# Designing a minibinder for glycerol dehydrogenase

This site on an actinomycete glycerol dehydrogenase poses a mixed chemical problem. Its strands offer backbone groups that need hydrogen-bond partners, while greasy side chains lie beside charged ones that prefer water. The structures and binding outcomes described here all come from computer prediction, not experiment.

Target sequence: MSLTFDHETLGQRVLFGSGLAAENLAAEVKRLHAHNVMVVVGEFELPMAKEVAANIDVKVWHSNVVMHVPIETAEEARQVATENDIDVVVSIGGGSTTGLAKAIAMTTALPIIAVPTT

Starting 93-residue binder: SATDGYELKRVEIVEAKDGKKYLFVWTKDKDGRNVLFVYRLLEEPSEEVLRVLARAEREGIPVEKGEPPPWFDSVADLFEPDFPPPVTVPLPN

Predicted starting complex, target first:
């Protein structure tokens, strides 16, 4: 099914379920029919992120996350996403990880699954 | 409408700390999972916002004032009207 975006009309979904974030993340990856998952997460959050992603297959763990999302880190992450045929970007963490995911998606049109930890 | 196929449960207007306003549309999917739709609420509401509000009125669901949840600040930038990619925020209940 193709998605058409109007710049002012689309709602964004937040999924709550009875269960841990891991169950909800896995359900959303399945709903999107995604197979090549990139997880964006800061180095210090990796152990928690592995728990959150325990129910999905992660193709790329990308931990070069820098405050304010410098252009160079965004360009690097977009190249990694392209080189690995990523079809969904998962951010696990706070505003810097969400910001990097946004920067990737702005030019790749990839869907984002944002898992806030704060 | 993005909410087609979901059961409408609660509608809130939420004001963030920076004064931006959002429409929170709490729904359930066909499997009983809670799904929140978030729209940036502009002074001139979008066609989709108007459709959701009309649906809420038809179904007798009042629009209430809500508070931003603790997780909202870290993802709020994803709900700007000029951000086209699909976004999901999975959280535990």

Each step modifies the working design, the best so far. Replacements are always in the binder, and three-letter names refer to the target unless marked otherwise.

Step 1. Tryptophan 71 goes to isoleucine, serine 74 to glycine and phenylalanine 83 to glutamine. The helical tryptophan touches Val14, Phe16 and Pro116, the serine meets Gly94 and Thr98, and the loop phenylalanine covers Lys102, Ala105, Met106 and Ile112. Predicted binding is far weaker. No reliable pose emerges, plausibly because two large rings are lost and glycine loosens the helix.

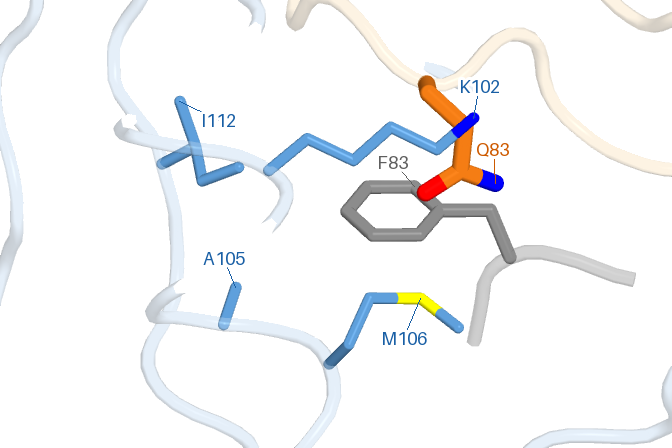
Phenylalanine 83 (gray) to glutamine (orange), overlaid on the earlier pose beside target Lys102, Met106 and Ile112 (blue). Here and below, any dashes link polar atoms that lie close in one sampled model; some don't hold up in repeat predictions, and the text doesn't count them.

Step 2. Valine 75 goes to phenylalanine, valine 87 to glutamate and valine 89 to lysine. The first grazes Pro116 from a helix; the others, in a strand, touch Gln12 and the Val14, Ala114 and Pro116 cluster, respectively. The combination is predicted to be severely damaging. Placement becomes uncertain, perhaps because lysine brings charge into a nonpolar cluster.

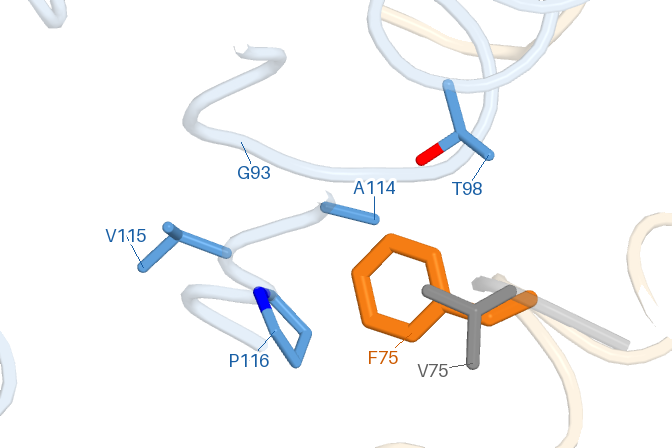
Valine 75 to phenylalanine, overlaid on the earlier pose near Thr98 and Pro116.

Step 3. Arginine 33 goes to aspartate, asparagine 34 to leucine and proline 92 to glycine. Only the asparagine makes substantial contact, lying against Phe16 and bonding to its backbone. The modelled interaction gets much weaker. Without a dependable pose, the cause stays open.

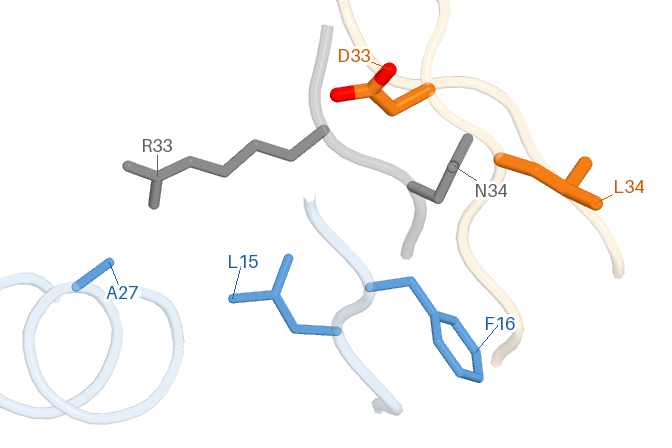
Asparagine 34 to leucine and arginine 33 to aspartate, overlaid on the earlier pose near Phe16 and Ala27.

Step 4. Proline 70 goes to alanine, proline 90 to glutamine and leucine 91 to histidine. Position 70 skims Thr118, 90 touches Asn24, Leu25, Ile113 and Val115, and 91 covers Phe16 and Pro116. The set is predicted to be tolerated, without gain, and is not kept. Glutamine hydrogen-bonds to Asn24 and the Ala114 backbone, possibly offsetting histidine's loss of Pro116.

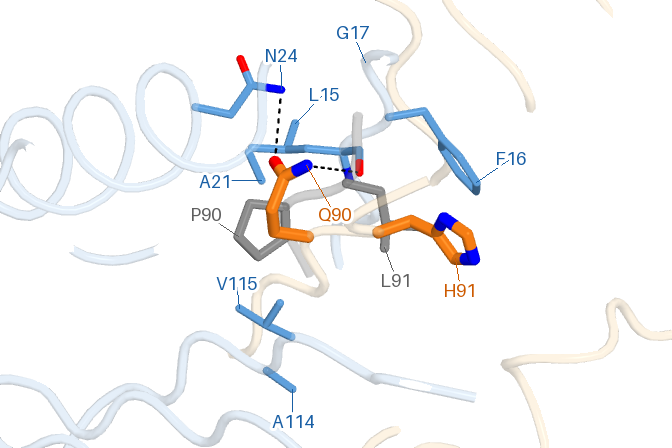
Proline 90 to glutamine and leucine 91 to histidine, with Phe16, Asn24 and Ala114.

Step 5. Proline 86 goes to isoleucine, threonine 88 to arginine and proline 90 to tryptophan. They rest on Pro111, Glu28 and Leu25, respectively. Predicted binding is about unchanged, so the starting design stays. Arginine forms a salt bridge with Glu28, but nearby Arg13 and Arg31 may cancel the benefit. Tryptophan gains the Ala114 backbone bond.

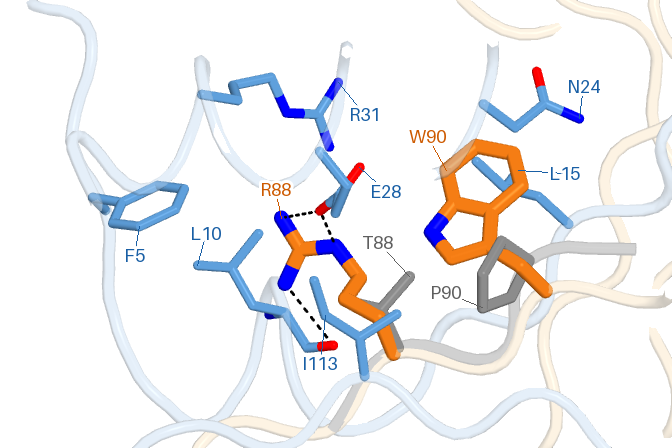
Threonine 88 to arginine and proline 90 to tryptophan, with Asn24, Glu28 and Arg31.

Step 6. Asparagine 34 goes to isoleucine and valine 35 to glutamine, where a binder strand meets Phe16 and Arg13. This is expected to reduce affinity sharply. No trustworthy pose results. As in step 3, position 34 turns greasy, which is suggestive, although neither step isolates it.

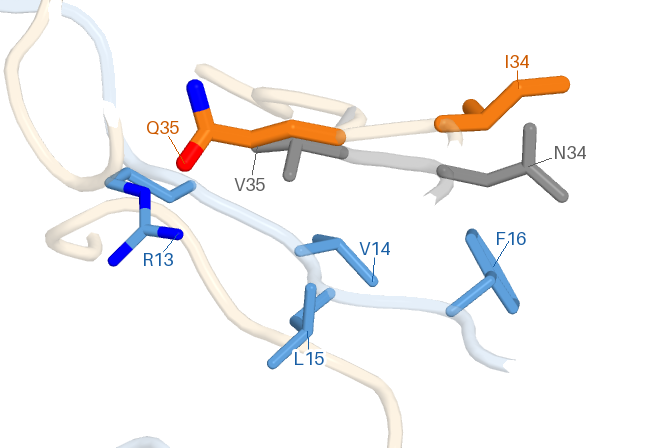
Asparagine 34 to isoleucine and valine 35 to glutamine, overlaid on the earlier pose near Arg13 and Phe16.

Step 7. Tyrosine 6 goes to asparagine, glutamate 48 to aspartate and proline 90 to isoleucine. The first two make little or no contact; the proline sits against Leu25 and Ile113. Predicted binding is stronger, and this becomes the working design. Isoleucine bonds to the Ala114 backbone and touches Leu15, Ala21, Asn24, Leu25 and Ile113. Glutamine and tryptophan made that bond without overall gain, so nonpolar fit may matter more, though the accompanying replacements could contribute.

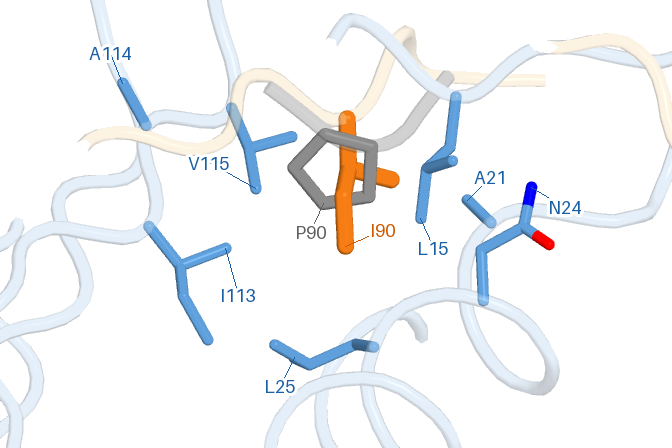
Proline 90 to isoleucine, with Ala21, Leu25, Ile113 and Ala114.

Step 8. Proline 85 goes to methionine, proline 86 to phenylalanine and isoleucine 90 to glutamine. The loop prolines touch Ala109 and Pro111, among others, and isoleucine occupies the Leu25 patch. The modelled interaction gets weaker. Backbone bonds to Ile112 and Ala114 disappear. Since glutamine was tolerated in step 4, the loop replacements may be displacing the strand.

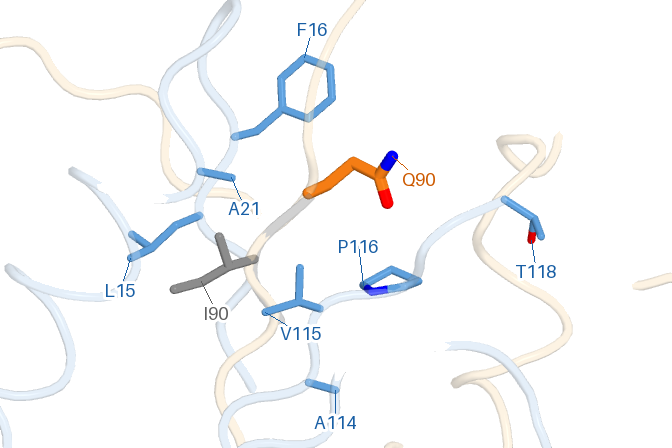
Isoleucine 90 to glutamine, with Leu15, Phe16 and Ala114.

Step 9. At the binder's tail, proline 92 goes to leucine and asparagine 93 to glutamine. Proline touches Val115 and Pro116, while asparagine bonds to the Leu20 and Ala21 backbone. The pair is expected to enhance affinity and is carried forward. Leucine lies against Val115 and Thr117, and glutamine pairs backbones with Gly17. Removing proline's constraint may let the tail settle better.

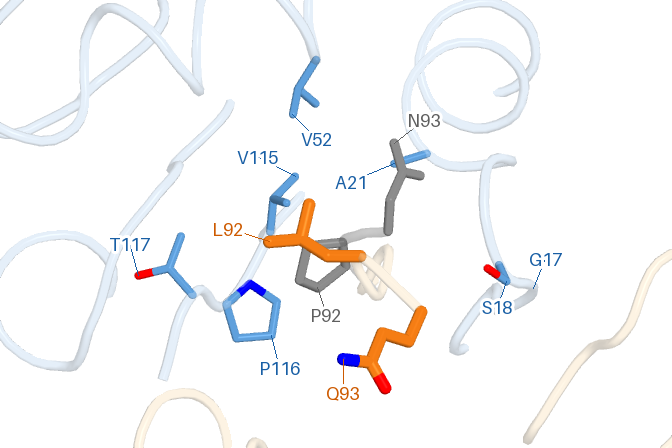
Proline 92 to leucine and asparagine 93 to glutamine, with Gly17, Val115 and Thr117.

Step 10. Proline 70 goes to lysine and proline 85 to asparagine. The former brushes Thr118; the latter rests on Ala105 and Ala109. The change is predicted to be advantageous, and both replacements stay. Lysine finds no lasting partner, whereas asparagine hydrogen-bonds to the backbone of Ala105, Thr108 and Leu110. Satisfying these groups at a helix end is the likelier explanation.

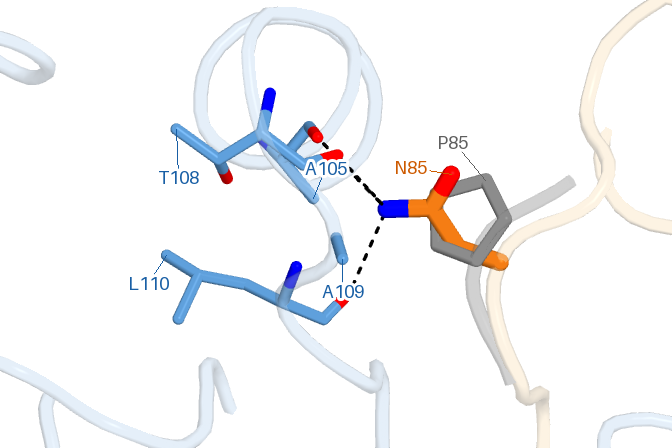
Proline 85 to asparagine, with Ala105, Thr108 and Leu110.

Step 11. Valine 14 goes to isoleucine, alanine 16 to arginine and tryptophan 26 to tyrosine. Of these binder strand residues, only tryptophan reaches the target, at Phe16. The modelled interaction gets stronger, and all three join the working design. Tyrosine only grazes Phe16 and the others make no stable contact, so the interface does not explain the gain.

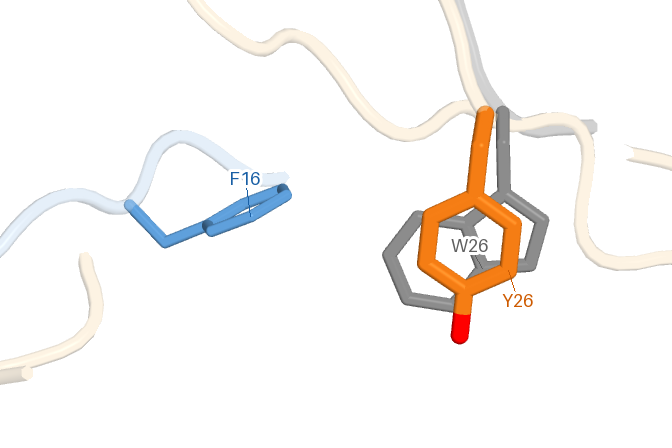
Tryptophan 26 to tyrosine, beside target Phe16.

Step 12. Isoleucine 90 goes to lysine, leucine 91 to histidine and leucine 92 to isoleucine. Together they cover nonpolar residues including Val14, Leu25, Met48, Ile113 and Pro116. Predicted binding is much weaker. The replacements keep backbone bonds to Ala114 and Leu15 but release those residues, suggesting that backbone pairing needs supporting packing.

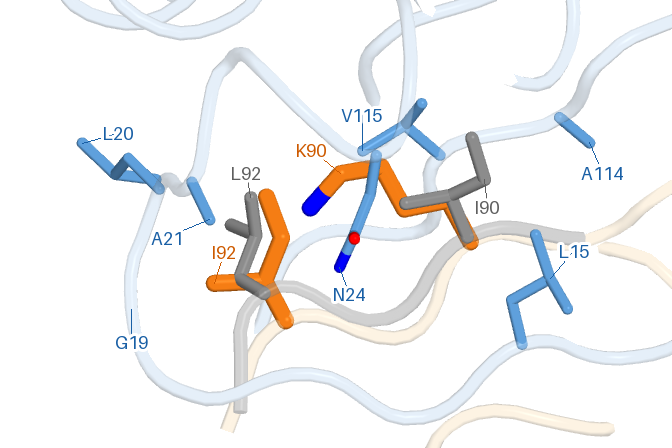
Isoleucine 90 to lysine and leucine 92 to isoleucine, with Leu20, Asn24 and Val115.

Step 13. Proline 86 goes to isoleucine and threonine 88 to phenylalanine. Proline touches His7 and Pro111, and threonine hydrogen-bonds to Glu28. This is expected to reduce affinity. Both newcomers reach Leu32, but the Glu28 bond vanishes, as do backbone bonds to Gln12, Leu15 and Gly17. Isoleucine was tolerated in step 5, making the bulky ring the likelier cause.

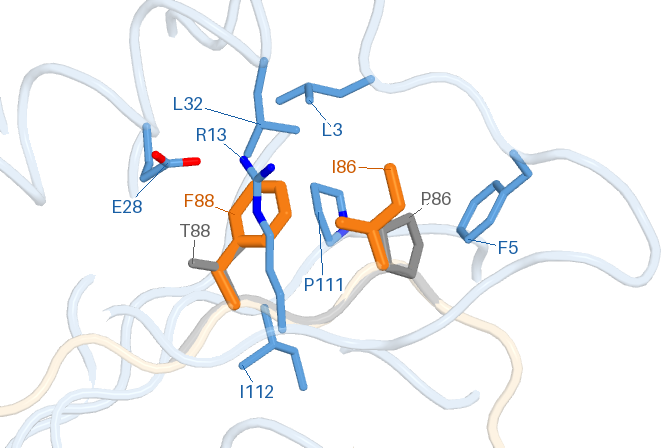
Threonine 88 to phenylalanine and proline 86 to isoleucine, with Glu28, Leu32 and Pro111.

Step 14. Asparagine 34 goes to histidine, phenylalanine 83 to leucine and leucine 91 to phenylalanine. Positions 34 and 91 touch Phe16, while 83 spans the Lys102 helix and Ile112. The trio is predicted to be highly damaging. Position 91 keeps its partners, but histidine makes only glancing contact and 83 loses Ala105 and Ile112, so those two may be responsible.

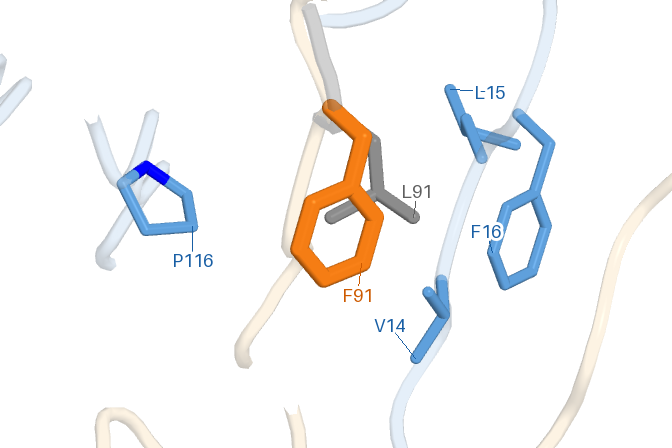
Leucine 91 to phenylalanine, with Val14, Phe16 and Pro116.

Step 15. Asparagine 34 goes to aspartate and phenylalanine 37 to asparagine. They lie against Phe16 and Arg13, respectively. Predicted binding is weaker. Aspartate retains Phe16, but the new asparagine hardly reaches Arg13, suggesting that the ring's broad surface is useful.

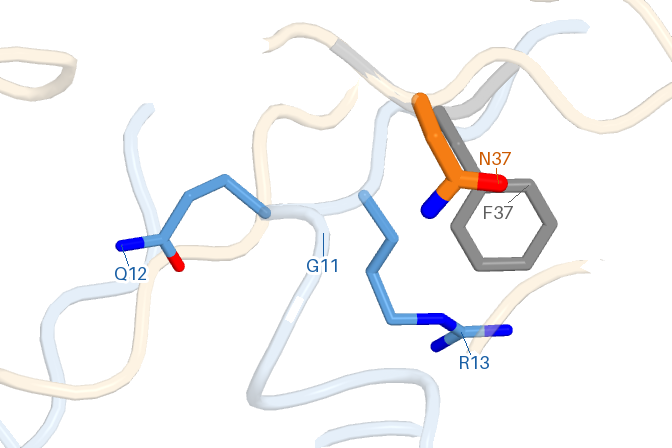
Phenylalanine 37 to asparagine, with Gln12 and Arg13.

Step 16. Valine 38 goes to leucine, tryptophan 71 to glutamate and valine 89 to leucine. The first pairs backbones with Gln12; the others share Val14 and Pro116. The modelled interaction gets far weaker. Both leucines preserve their backbone bonds, while glutamate loses Val14. Charge beside this greasy patch is a probable cost.

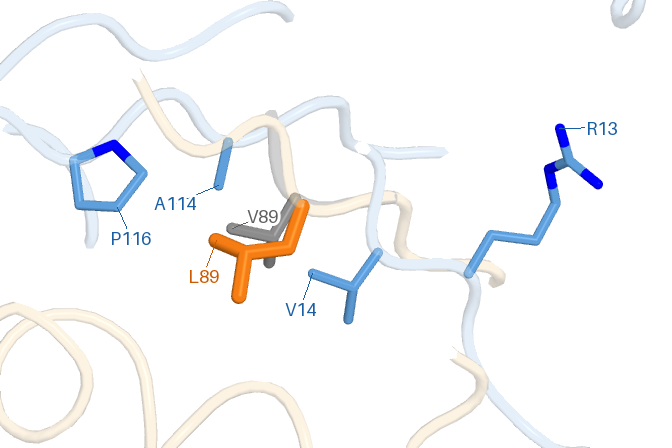
Valine 89 to leucine, with Val14, Ala114 and Pro116.

Step 17. Aspartate 82 goes to arginine and leucine 91 to glutamine. Aspartate skirts Lys102, and leucine covers Val14, Phe16 and Pro116. The pair is expected to reduce affinity greatly. Of those three, glutamine keeps only Phe16, and arginine has no steady partner. Lost packing may contribute, but histidine at 91 was tolerated in step 4, so the charge reversal near Lys102 may also matter.

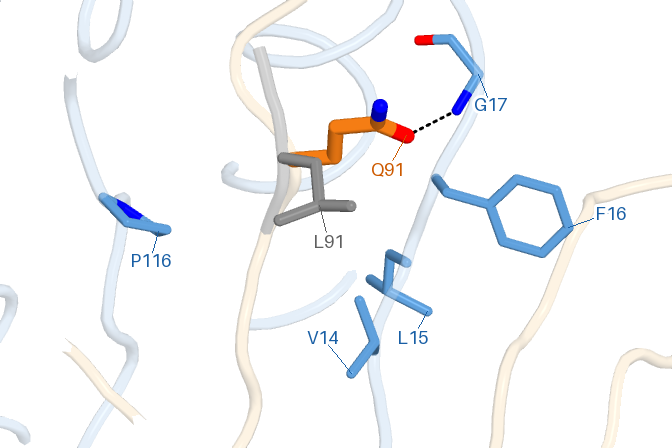
Leucine 91 to glutamine, with Val14, Phe16 and Pro116.

The best design comes from step 11 and carries the replacements of steps 7, 9, 10 and 11. Its modelled interface is confident, and its predicted binding is far stronger than at the start.

Final sequence: SATDGNELKRVEIIERKDGKKYLFVYTKDKDGRNVLFVYRLLEEPSEDVLRVLARAEREGIPVEKGEPPKWFDSVADLFEPDFPNPVTVILLQ

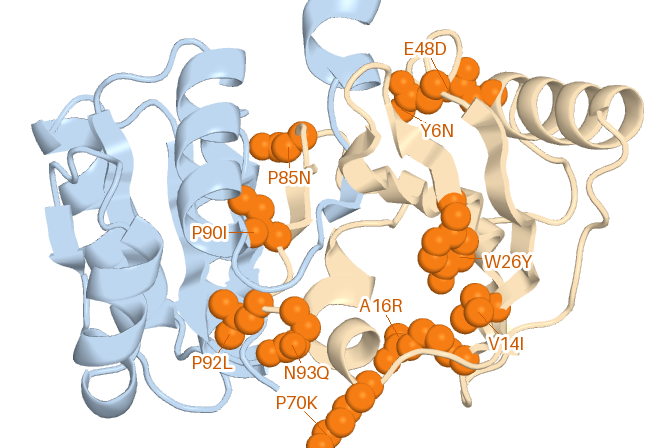
The final complex, with the target pale blue, the binder pale orange and changed side chains as orange spheres.

The predictions favor a binder that pairs backbones with the target: positions 36 and 38 with Val14 and Gln12, and positions 86 to 91 between the Arg13 and Ala114 strands. Around that pairing they favor nonpolar cover from binder Phe37, Trp71, Phe83, Val89, Ile90, Leu91 and Leu92. Small polar side chains suit two spots, with binder Asn85 at the target's helix end and binder Thr88 beside Glu28.

They disfavor combinations that put charge at 71, 89 or 90, shrink the rings at 37, 71 or 83, place phenylalanine at 86 or 88, or replace binder Asn34. Because every step changes several residues, each single-position preference remains an inference.